Side-chain requirements for a nanobody against a TetR family regulator

The site on this TetR family transcriptional regulator from Pectobacteriaceae is largely helical and mixes many carboxylates with patches of hydrocarbon. A binder must cover the nonpolar patches while compensating the charged and polar groups that it screens from water. All structures and binding effects described here are predicted by computation, and none has been measured in a laboratory.

Target sequence: MEKGRIRQDNEAIILQAAEQVFARFGFKGATMALIAEAAGLPKANLHYYFGNKETLYHTVLDDILHDWLTPLDDLHPQADPKTAIERYVIHKISFSFEHPEASQLFANEILQGAPRVHARLQTELRQLVDEKSSVLEGWIAAGRIKPLDTRHFFFSVWSMTQTYADFSVQIAAVMGEEAGSAAAQQRATDHVLNCVFRICGLET

Starting nanobody sequence: QVQLQESGGGLVQPGGSLRLSCAASGDITKFSVLGWYRQSPGKQRELVATINKKGARIHVYSVKGRFTISRENAKNAWYLQMNSLKPEDTGVYYCHAFERFFPESWGQGTQVTVSS

Predicted starting complex, target first:
């Protein structure tokens, strides 16, 4: 029952450090030396595993996209709609609270026209959204959720969940420093679930 | 790679209680999210509850108020207290640990059966 990618410990440590450095300094500002320092590993190890900064950056973005798309797996035709939508939303908003740098790095890539992931958006993302829209349409046709625009539903869910990472400075300004607390995360999760259930005509 | 082992499953009557434990072979504080999933007969594995490093607990609605996830970093363990058990809670329960870039860690599963 193993899911996801298999990776050696040094590779994972380097990728983790690279994500933090890219999120803080951007692609141009990041260096292999900075990443090696953050990883606590010799720069030669970075070059051994990834070759250069561009390959490392591409690998980080690929991993973010994978983790961003994986929650869509919760939406399958045989699932109970409320249970499936609940799990999907929980996974999405939890990612924003647990990995805000990953979300922000991906959002910055998108805002620049997605130069390194555009092809995957046009193929992999589109295929998954088409598939999962068909799942929702089946539920709508069976009267199990309220009629809605299925693709715009996904855009709405992404907006409502990702704001907690991508616009966290704005949220903190409004809510104060407790915006990042365990209690604040729990309240945000409950709020977003309630909103999404109402959109779908599901009981709260 | 951290290995996970569940314990505490068993047969229980409706309304009863069980406490599941997940023991990890290594430091659990490196994981951003710890969780419990379950797989009921004929269904796919589904989320039950999560707890993160800050102690935020998220429970799915079907178990909210009845189940409580908790963690004990010093013992490299986390738990699922299951109260007011119902036949629909029957299934194999898996503990799960997630950290970006590292392989996901899953336990082998422990059977929970709720029947009279």
């Amino acid at each position: 029952m193993e899911k996801g990618r298999i990776r050696q410990d040094n590779e994972a440590i380097i990728l983790q450090a690279a994500e933090q450095v890219f999120a803080r300094f951007g692609f141009k500002g990041a260096t292999m030396a900075l990443i090696a320092e953050a990883a606590g590993l010799p720069k030669a190890n970075l070059h051994y595993y990834f070759g250069n900064k561009e390959t490392l950056y591409h690998t980080v973005l690929d991993d973010i996209l994978h983790d961003w798309l994986t929650p869509l797996d919760d939406l399958h035709p045989q699932a109970d709609p409320k249970t499936a939508i609940e799990r999907y939303v929980i996974h999405k908003i939890s990612f924003s609270f647990e990995h805000p740098e990953a979300s922000q790095l991906f959002a910055n890539e998108i805002l620049q026209g997605a130069p390194r992931v555009h092809a995957r958006l046009q193929t992999e993302l589109r295929q998954l959204v088409d598939e999962k829209s068909s799942v929702l349409e089946g539920w709508i046709a069976a009267g199990r959720i309220k009629p809605l625009d299925t693709r715009h539903f996904f855009f709405s869910v992404w907006s409502m969940t990702q704001t907690y990472a991508d616009f966290s400075v704005q949220i903190a300004a409004v809510m104060g420093e407790e915006a990042g607390s365990a209690a604040a995360q729990q309240r945000a999760t409950d709020h977003v679930l309630n909103c999404v259930f109402r959109i779908c005509g599901l009981e709260t | 790679q951290v290995q996970l082992q569940e314990s505490g499953g068993g047969l229980v009557q409706p309304g009863g209680s069980l406490r599941l434990s997940c023991a990890a072979s290594g430091d659990i504080t490196k994981f951003s999210v710890l969780g419990w999933y379950r797989q009921s007969p004929g269904k796919q594995r589904e989320l039950v509850a999560t707890i993160n490093k800050k102690g935020a607990r998220i429970h799915v609605y079907s178990v909210k108020g009845r189940f409580t996830i908790s963690r004990e970093n010093a013992k490299n363990a986390w738990y699922l207290q299951m109260n007011s058990l119902k036949p629909e809670d029957t299934g194999v329960y898996y503990c799960h640990a997630f950290e970006r870039f590292f392989p996901e860690s899953w336990g082998q599963g422990t059977q929970v059966t709720v029947s009279s």

Residues are numbered sequentially along each chain, without an antibody numbering scheme. Each step introduces mutations into the reference, the best design so far, and is judged against it.

E99S is likely an improvement in predicted binding. The binder's Glu99, in CDR3, hydrogen-bonds to target Gln16, whereas serine makes no lasting contact. The neighbouring binder Arg100 also loses its salt bridge to target Asp63 but settles against Asp67. Shedding a negative charge near an acidic surface plausibly outweighs the lost bonds. The variant becomes the reference.

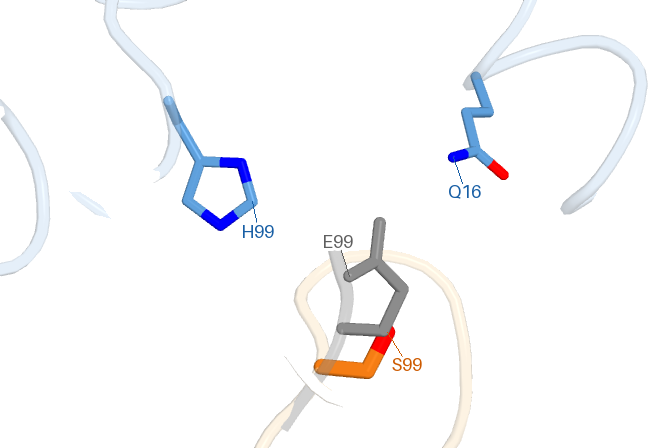
E99S is shown with target Gln16 and His99, with the old side chain gray, the new one orange and target residues blue, as in every close-up. The close-ups each come from a single predicted structure, whose polar contacts are dashed; the text goes by what most predictions agree on, which may be fewer bonds.

The F102K variant is predicted to bind the target about as well. In CDR3, the binder's Phe102 rests on target Ala12, while lysine only grazes target Arg5 and forms no salt bridge. Binder Phe101 takes up contact with Ala12, which may offset the loss. The reference stands.

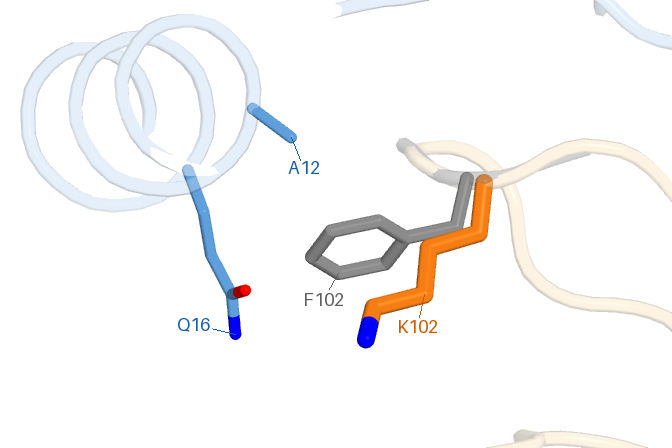
F102K is shown with target Ala12 and Gln16.

E104V leaves computed binding essentially unchanged. The binder's Glu104, late in CDR3, has no persistent partner, and valine reaches only target Gly4, near the chain's start. This peripheral contact seems to add little, and the mutation is not kept.

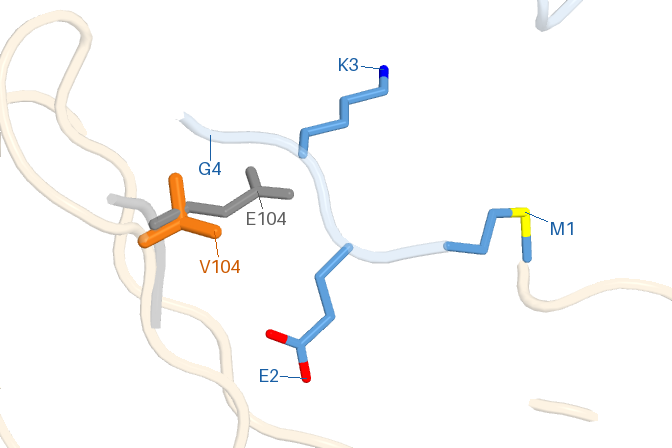
E104V is shown with target Met1, Glu2, Lys3 and Gly4.

K53S+R57A+F102K appears beneficial to predicted binding. In CDR2, the binder's Lys53 hardly reaches target Glu98, but the shorter serine hydrogen-bonds to it. Binder position 57 bonds to target Gln186 through its backbone, so alanine preserves that link. Lys102 now forms a salt bridge with target Asp9. Because F102K alone was neutral, the gain probably depends on the CDR2 mutations, separately or together with the lysine. All three enter the reference.

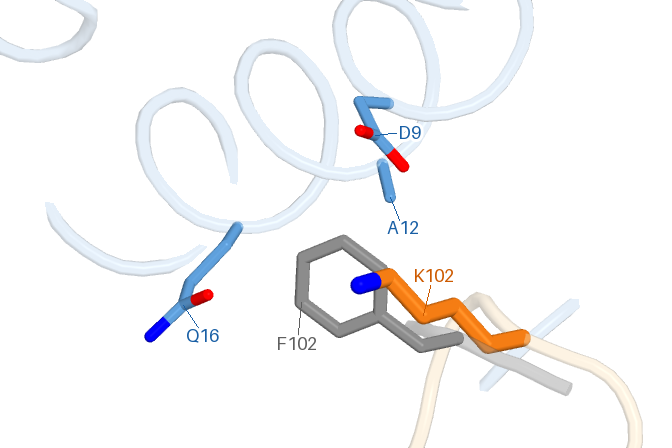
F102K is shown with target Asp9, Ala12 and Gln16.

A57I+K102F is likely a large setback for predicted binding. The binder's Ile57 keeps the backbone bond to target Gln186, while Phe102 trades the salt bridge with target Asp9 for contact with Ala12. The lost charge pair may contribute, as may a branched side chain in CDR2, but the contacts do not explain so large a decline. Neither mutation is kept.

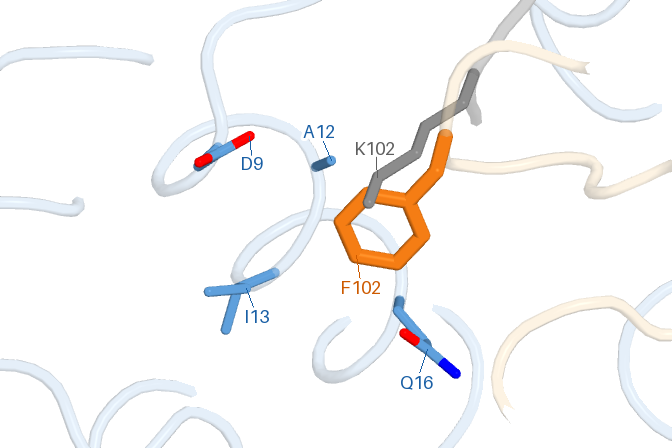
K102F is shown with target Asp9, Ala12, Ile13 and Gln16.

The S53T+S99R variant binds the target better in the model. The binder's Thr53 retains serine's hydrogen bond to target Glu98 and adds a backbone bond and close packing there, consistent with its extra methyl group. Arg99, like serine, has no stable partner, though its charge may suit the acidic surroundings. Binder Arg100 also gains a hydrogen bond to the backbone of target Asp63 and contact with Ile64. The two contributions cannot be separated, and both mutations join the reference.

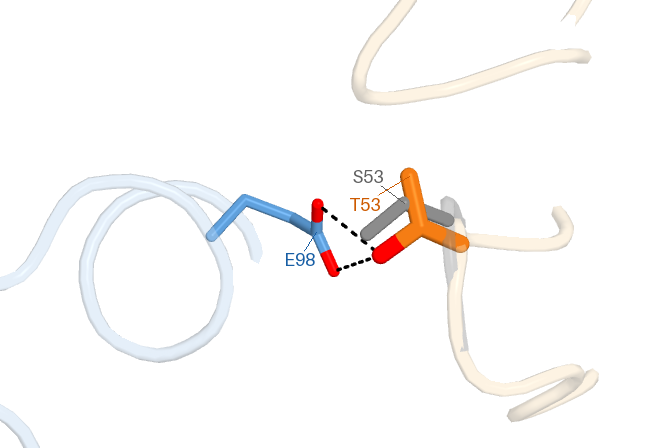
S53T is shown with target Glu98.

G55A+R100E sharply weakens predicted binding, and the model finds no reliable bound arrangement. In the reference, the binder's Arg100 forms salt bridges with target Glu19 and Asp67 and lies against Ile64, Phe95 and His99. Glutamate would face those carboxylates with a like charge, a probable source of repulsion. Gly55 in CDR2 only brushes target Ala182 and Gln186, and the cost of replacing it is not isolated. The variant is dropped.

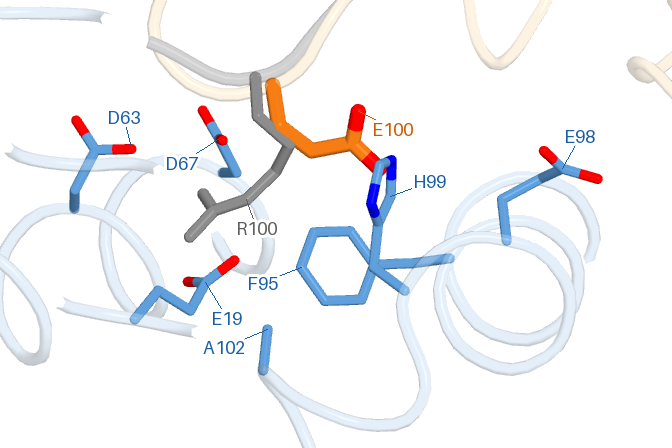
R100E, laid onto the earlier design's pose, is shown with target Glu19, Asp63, Asp67, Phe95, Glu98, His99 and Ala102.

A56D appears detrimental to computed binding. The binder's Ala56, in CDR2, fits against target Ala182 and Gln185, whereas aspartate retains only Ala182. Binder Thr53 also loses its bonds and packing with target Glu98. A carboxylate without a partner seems to fit this spot poorly and to disturb the loop. Alanine is retained.

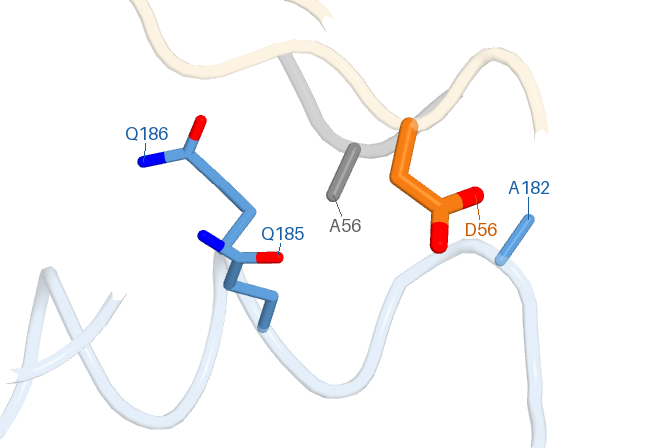
A56D is shown with target Ala182, Gln185 and Gln186.

S32N+A57P+R100L is likely a severe setback, with no dependable complex predicted. Leucine cannot reproduce the salt bridges of the binder's Arg100. Proline lacks an amide hydrogen and restricts the backbone where binder Ala57 bonds to target Gln186. Asparagine alters the binder's Ser32, a CDR1 residue that hydrogen-bonds to target His99. Any of these could contribute, and none is kept.

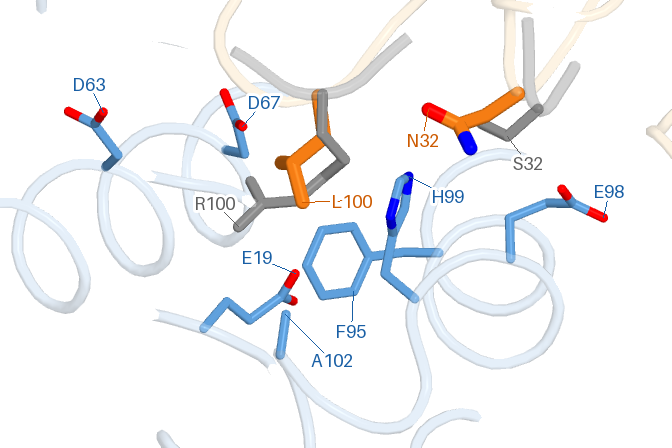
R100L and S32N are shown with target Glu19, Asp63, Asp67, Phe95, Glu98, His99 and Ala102.

The T53K+A57K+K102F variant is expected to bind the target worse. The binder's Lys53 gives up threonine's bonds to target Glu98 and scarcely touches it, despite their opposite charges. Phe102 again forfeits the salt bridge to target Asp9, while Lys57 keeps the backbone bond to target Gln186. The lost polar contacts plausibly explain the decline, and the reference is unchanged.

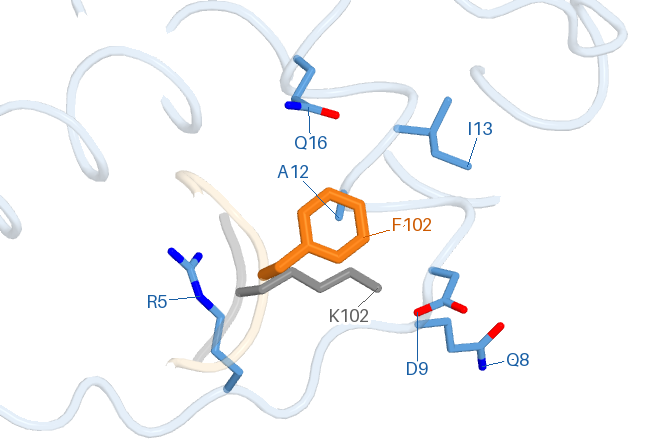
K102F is shown with target Arg5, Gln8, Asp9, Ala12, Ile13 and Gln16.

K54Y+R100H greatly weakens modelled binding. In CDR2, the binder's Lys54 touches target Gly180, whereas tyrosine lies against Glu98 and Gln185. Binder His100 still hydrogen-bonds to target Glu19 and Asp67, but the salt bridges disappear, along with the contacts to Asp63, Ile64 and Phe95. A shorter, mostly neutral side chain seems a poor substitute here, although this step does not separate its effect from the tyrosine's. Both are discarded.

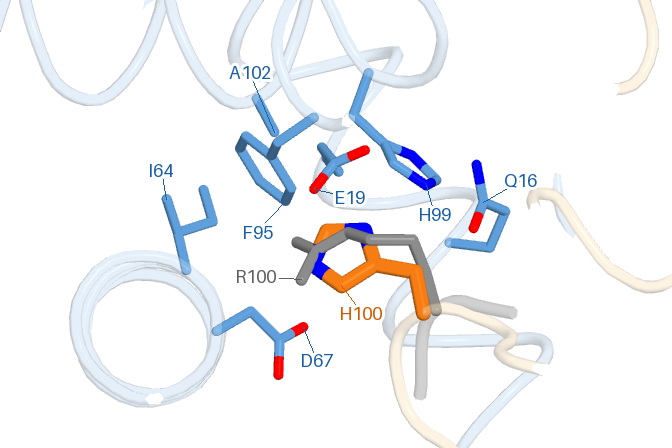
R100H is shown with target Gln16, Glu19, Ile64, Asp67, Phe95, His99 and Ala102.

F101L appears detrimental to predicted binding. The binder's Phe101, in CDR3, spans target Ala12, Leu15, Gln16, Glu19 and Asp63, and leucine no longer reaches Gln16 or Glu19. Hydrophobicity alone is evidently insufficient, and the patch probably needs the breadth of the ring. Phenylalanine stays.

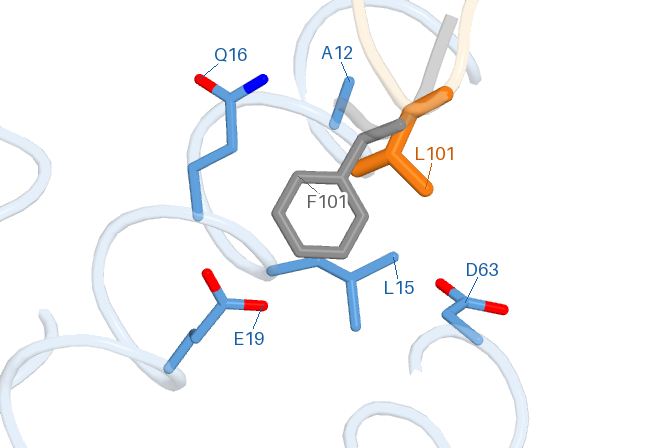
F101L is shown with target Ala12, Leu15, Gln16, Glu19 and Asp63.

P103A is likely a wash for predicted binding. Neither proline nor alanine at this CDR3 position of the binder holds a steady contact with the target, and the loop apparently tolerates losing proline's rigidity. The reference keeps Pro103.

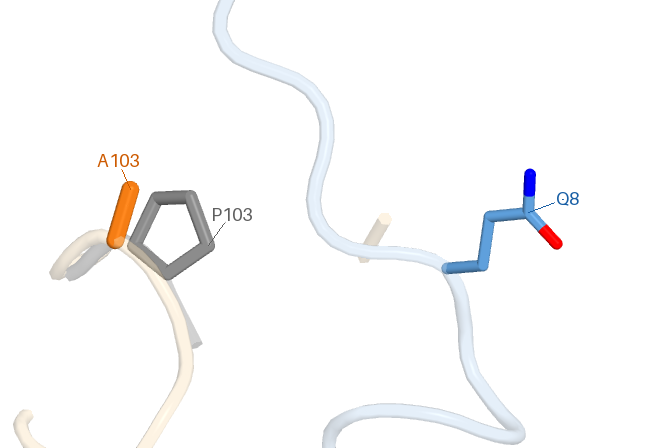
P103A is shown with target Gln8.

The T53K+R100P+F101N variant is predicted to bind the target far worse, and its placement on the target cannot be trusted. The mutations remove the binder's threonine at target Glu98, its arginine between target Glu19 and Asp67, and its ring over target Ala12 and Leu15. Proline may also distort CDR3. The losses cannot be apportioned, and the variant is set aside.

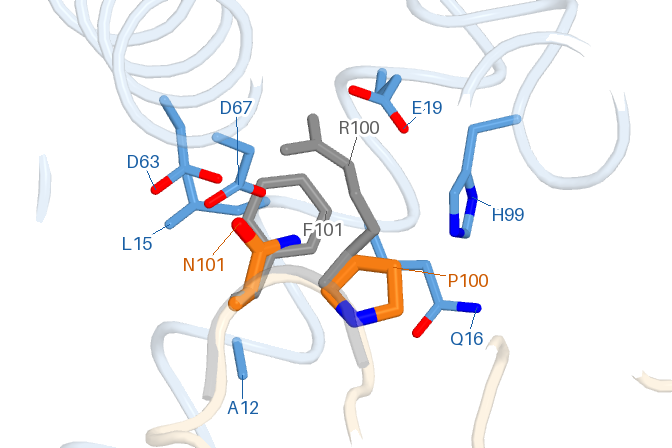
R100P and F101N, laid onto the earlier design's pose, are shown with target Ala12, Leu15, Gln16, Glu19, Asp63, Asp67 and His99.

S32V+N52Q strongly weakens computed binding. The binder's Val32 still touches target Glu98 and His99 but lacks serine's hydroxyl for the bond to His99. In CDR2, binder Asn52 hydrogen-bonds to target Glu98 and Gln185, while the longer glutamine turns to target Ser94 instead. This polar network probably depends on exact side-chain length and chemistry, though neither mutation is tested alone. Neither is carried forward.

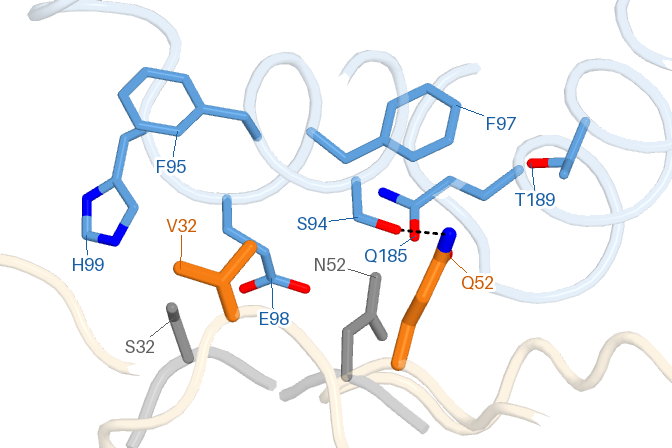
N52Q and S32V are shown with target Ser94, Phe95, Phe97, Glu98, His99, Gln185 and Thr189.

R100H alone appears highly detrimental to predicted binding. The binder's histidine again replaces salt bridges to target Glu19 and Asp67 with hydrogen bonds and loses target Asp63, Ile64 and Phe95. Binder Thr53 also loses its bonds to target Glu98. This mutation therefore suffices for a large decline without K54Y, suggesting that arginine's charge and reach anchor the wider interface. Arg100 is retained.

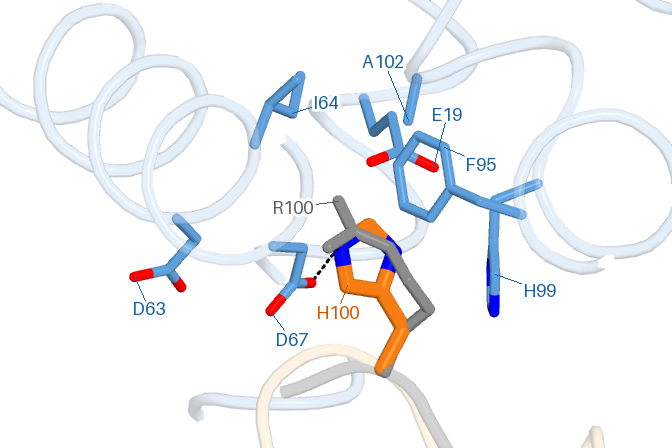
R100H is shown with target Glu19, Asp63, Ile64, Asp67, Phe95, His99 and Ala102.

The best design is the reference established by S53T+S99R, which differs from the start by K53T+R57A+E99R+F102K. It is predicted to bind far better than the starting nanobody, and its interface is modelled with confidence.

Final nanobody sequence: QVQLQESGGGLVQPGGSLRLSCAASGDITKFSVLGWYRQSPGKQRELVATINTKGAAIHVYSVKGRFTISRENAKNAWYLQMNSLKPEDTGVYYCHAFRRFKPESWGQGTQVTVSS

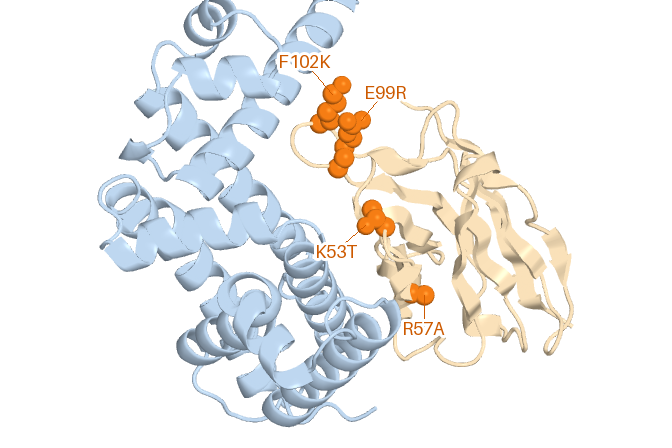
The final complex is shown with the target pale blue, the binder pale orange and side chains that differ from the start as orange spheres.

For this target, the predictions favor a CDR3 with arginine at binder position 100, pairing with target Glu19 and Asp67, and a broad aromatic side chain at 101, covering the helix around target Ala12 and Leu15. Around target Glu98 and His99, they favor the binder's short hydrogen-bonding residues Ser32, Asn52 and Thr53, with alanine at nearby 56. Alanine also suffices at binder position 57, where the backbone makes the bond. Lys102, paired with target Asp9, and Arg99 belong to the favored design, but their benefit is seen only in combination with other mutations. Binder positions 103 and 104 tolerate the substitutions tried.

The binder's framework supplies further modelled contacts that no step tests, including Leu47 against target Arg87 and Ile90, and Lys64 with target Asp190. The predictions argue against acidic residues at binder positions 56 and 99, any of the tested replacements for Arg100, and a smaller side chain at 101. On the weaker evidence of combined mutations, they also disfavor lengthening Asn52, returning lysine to 53, or removing the hydroxyl of Ser32.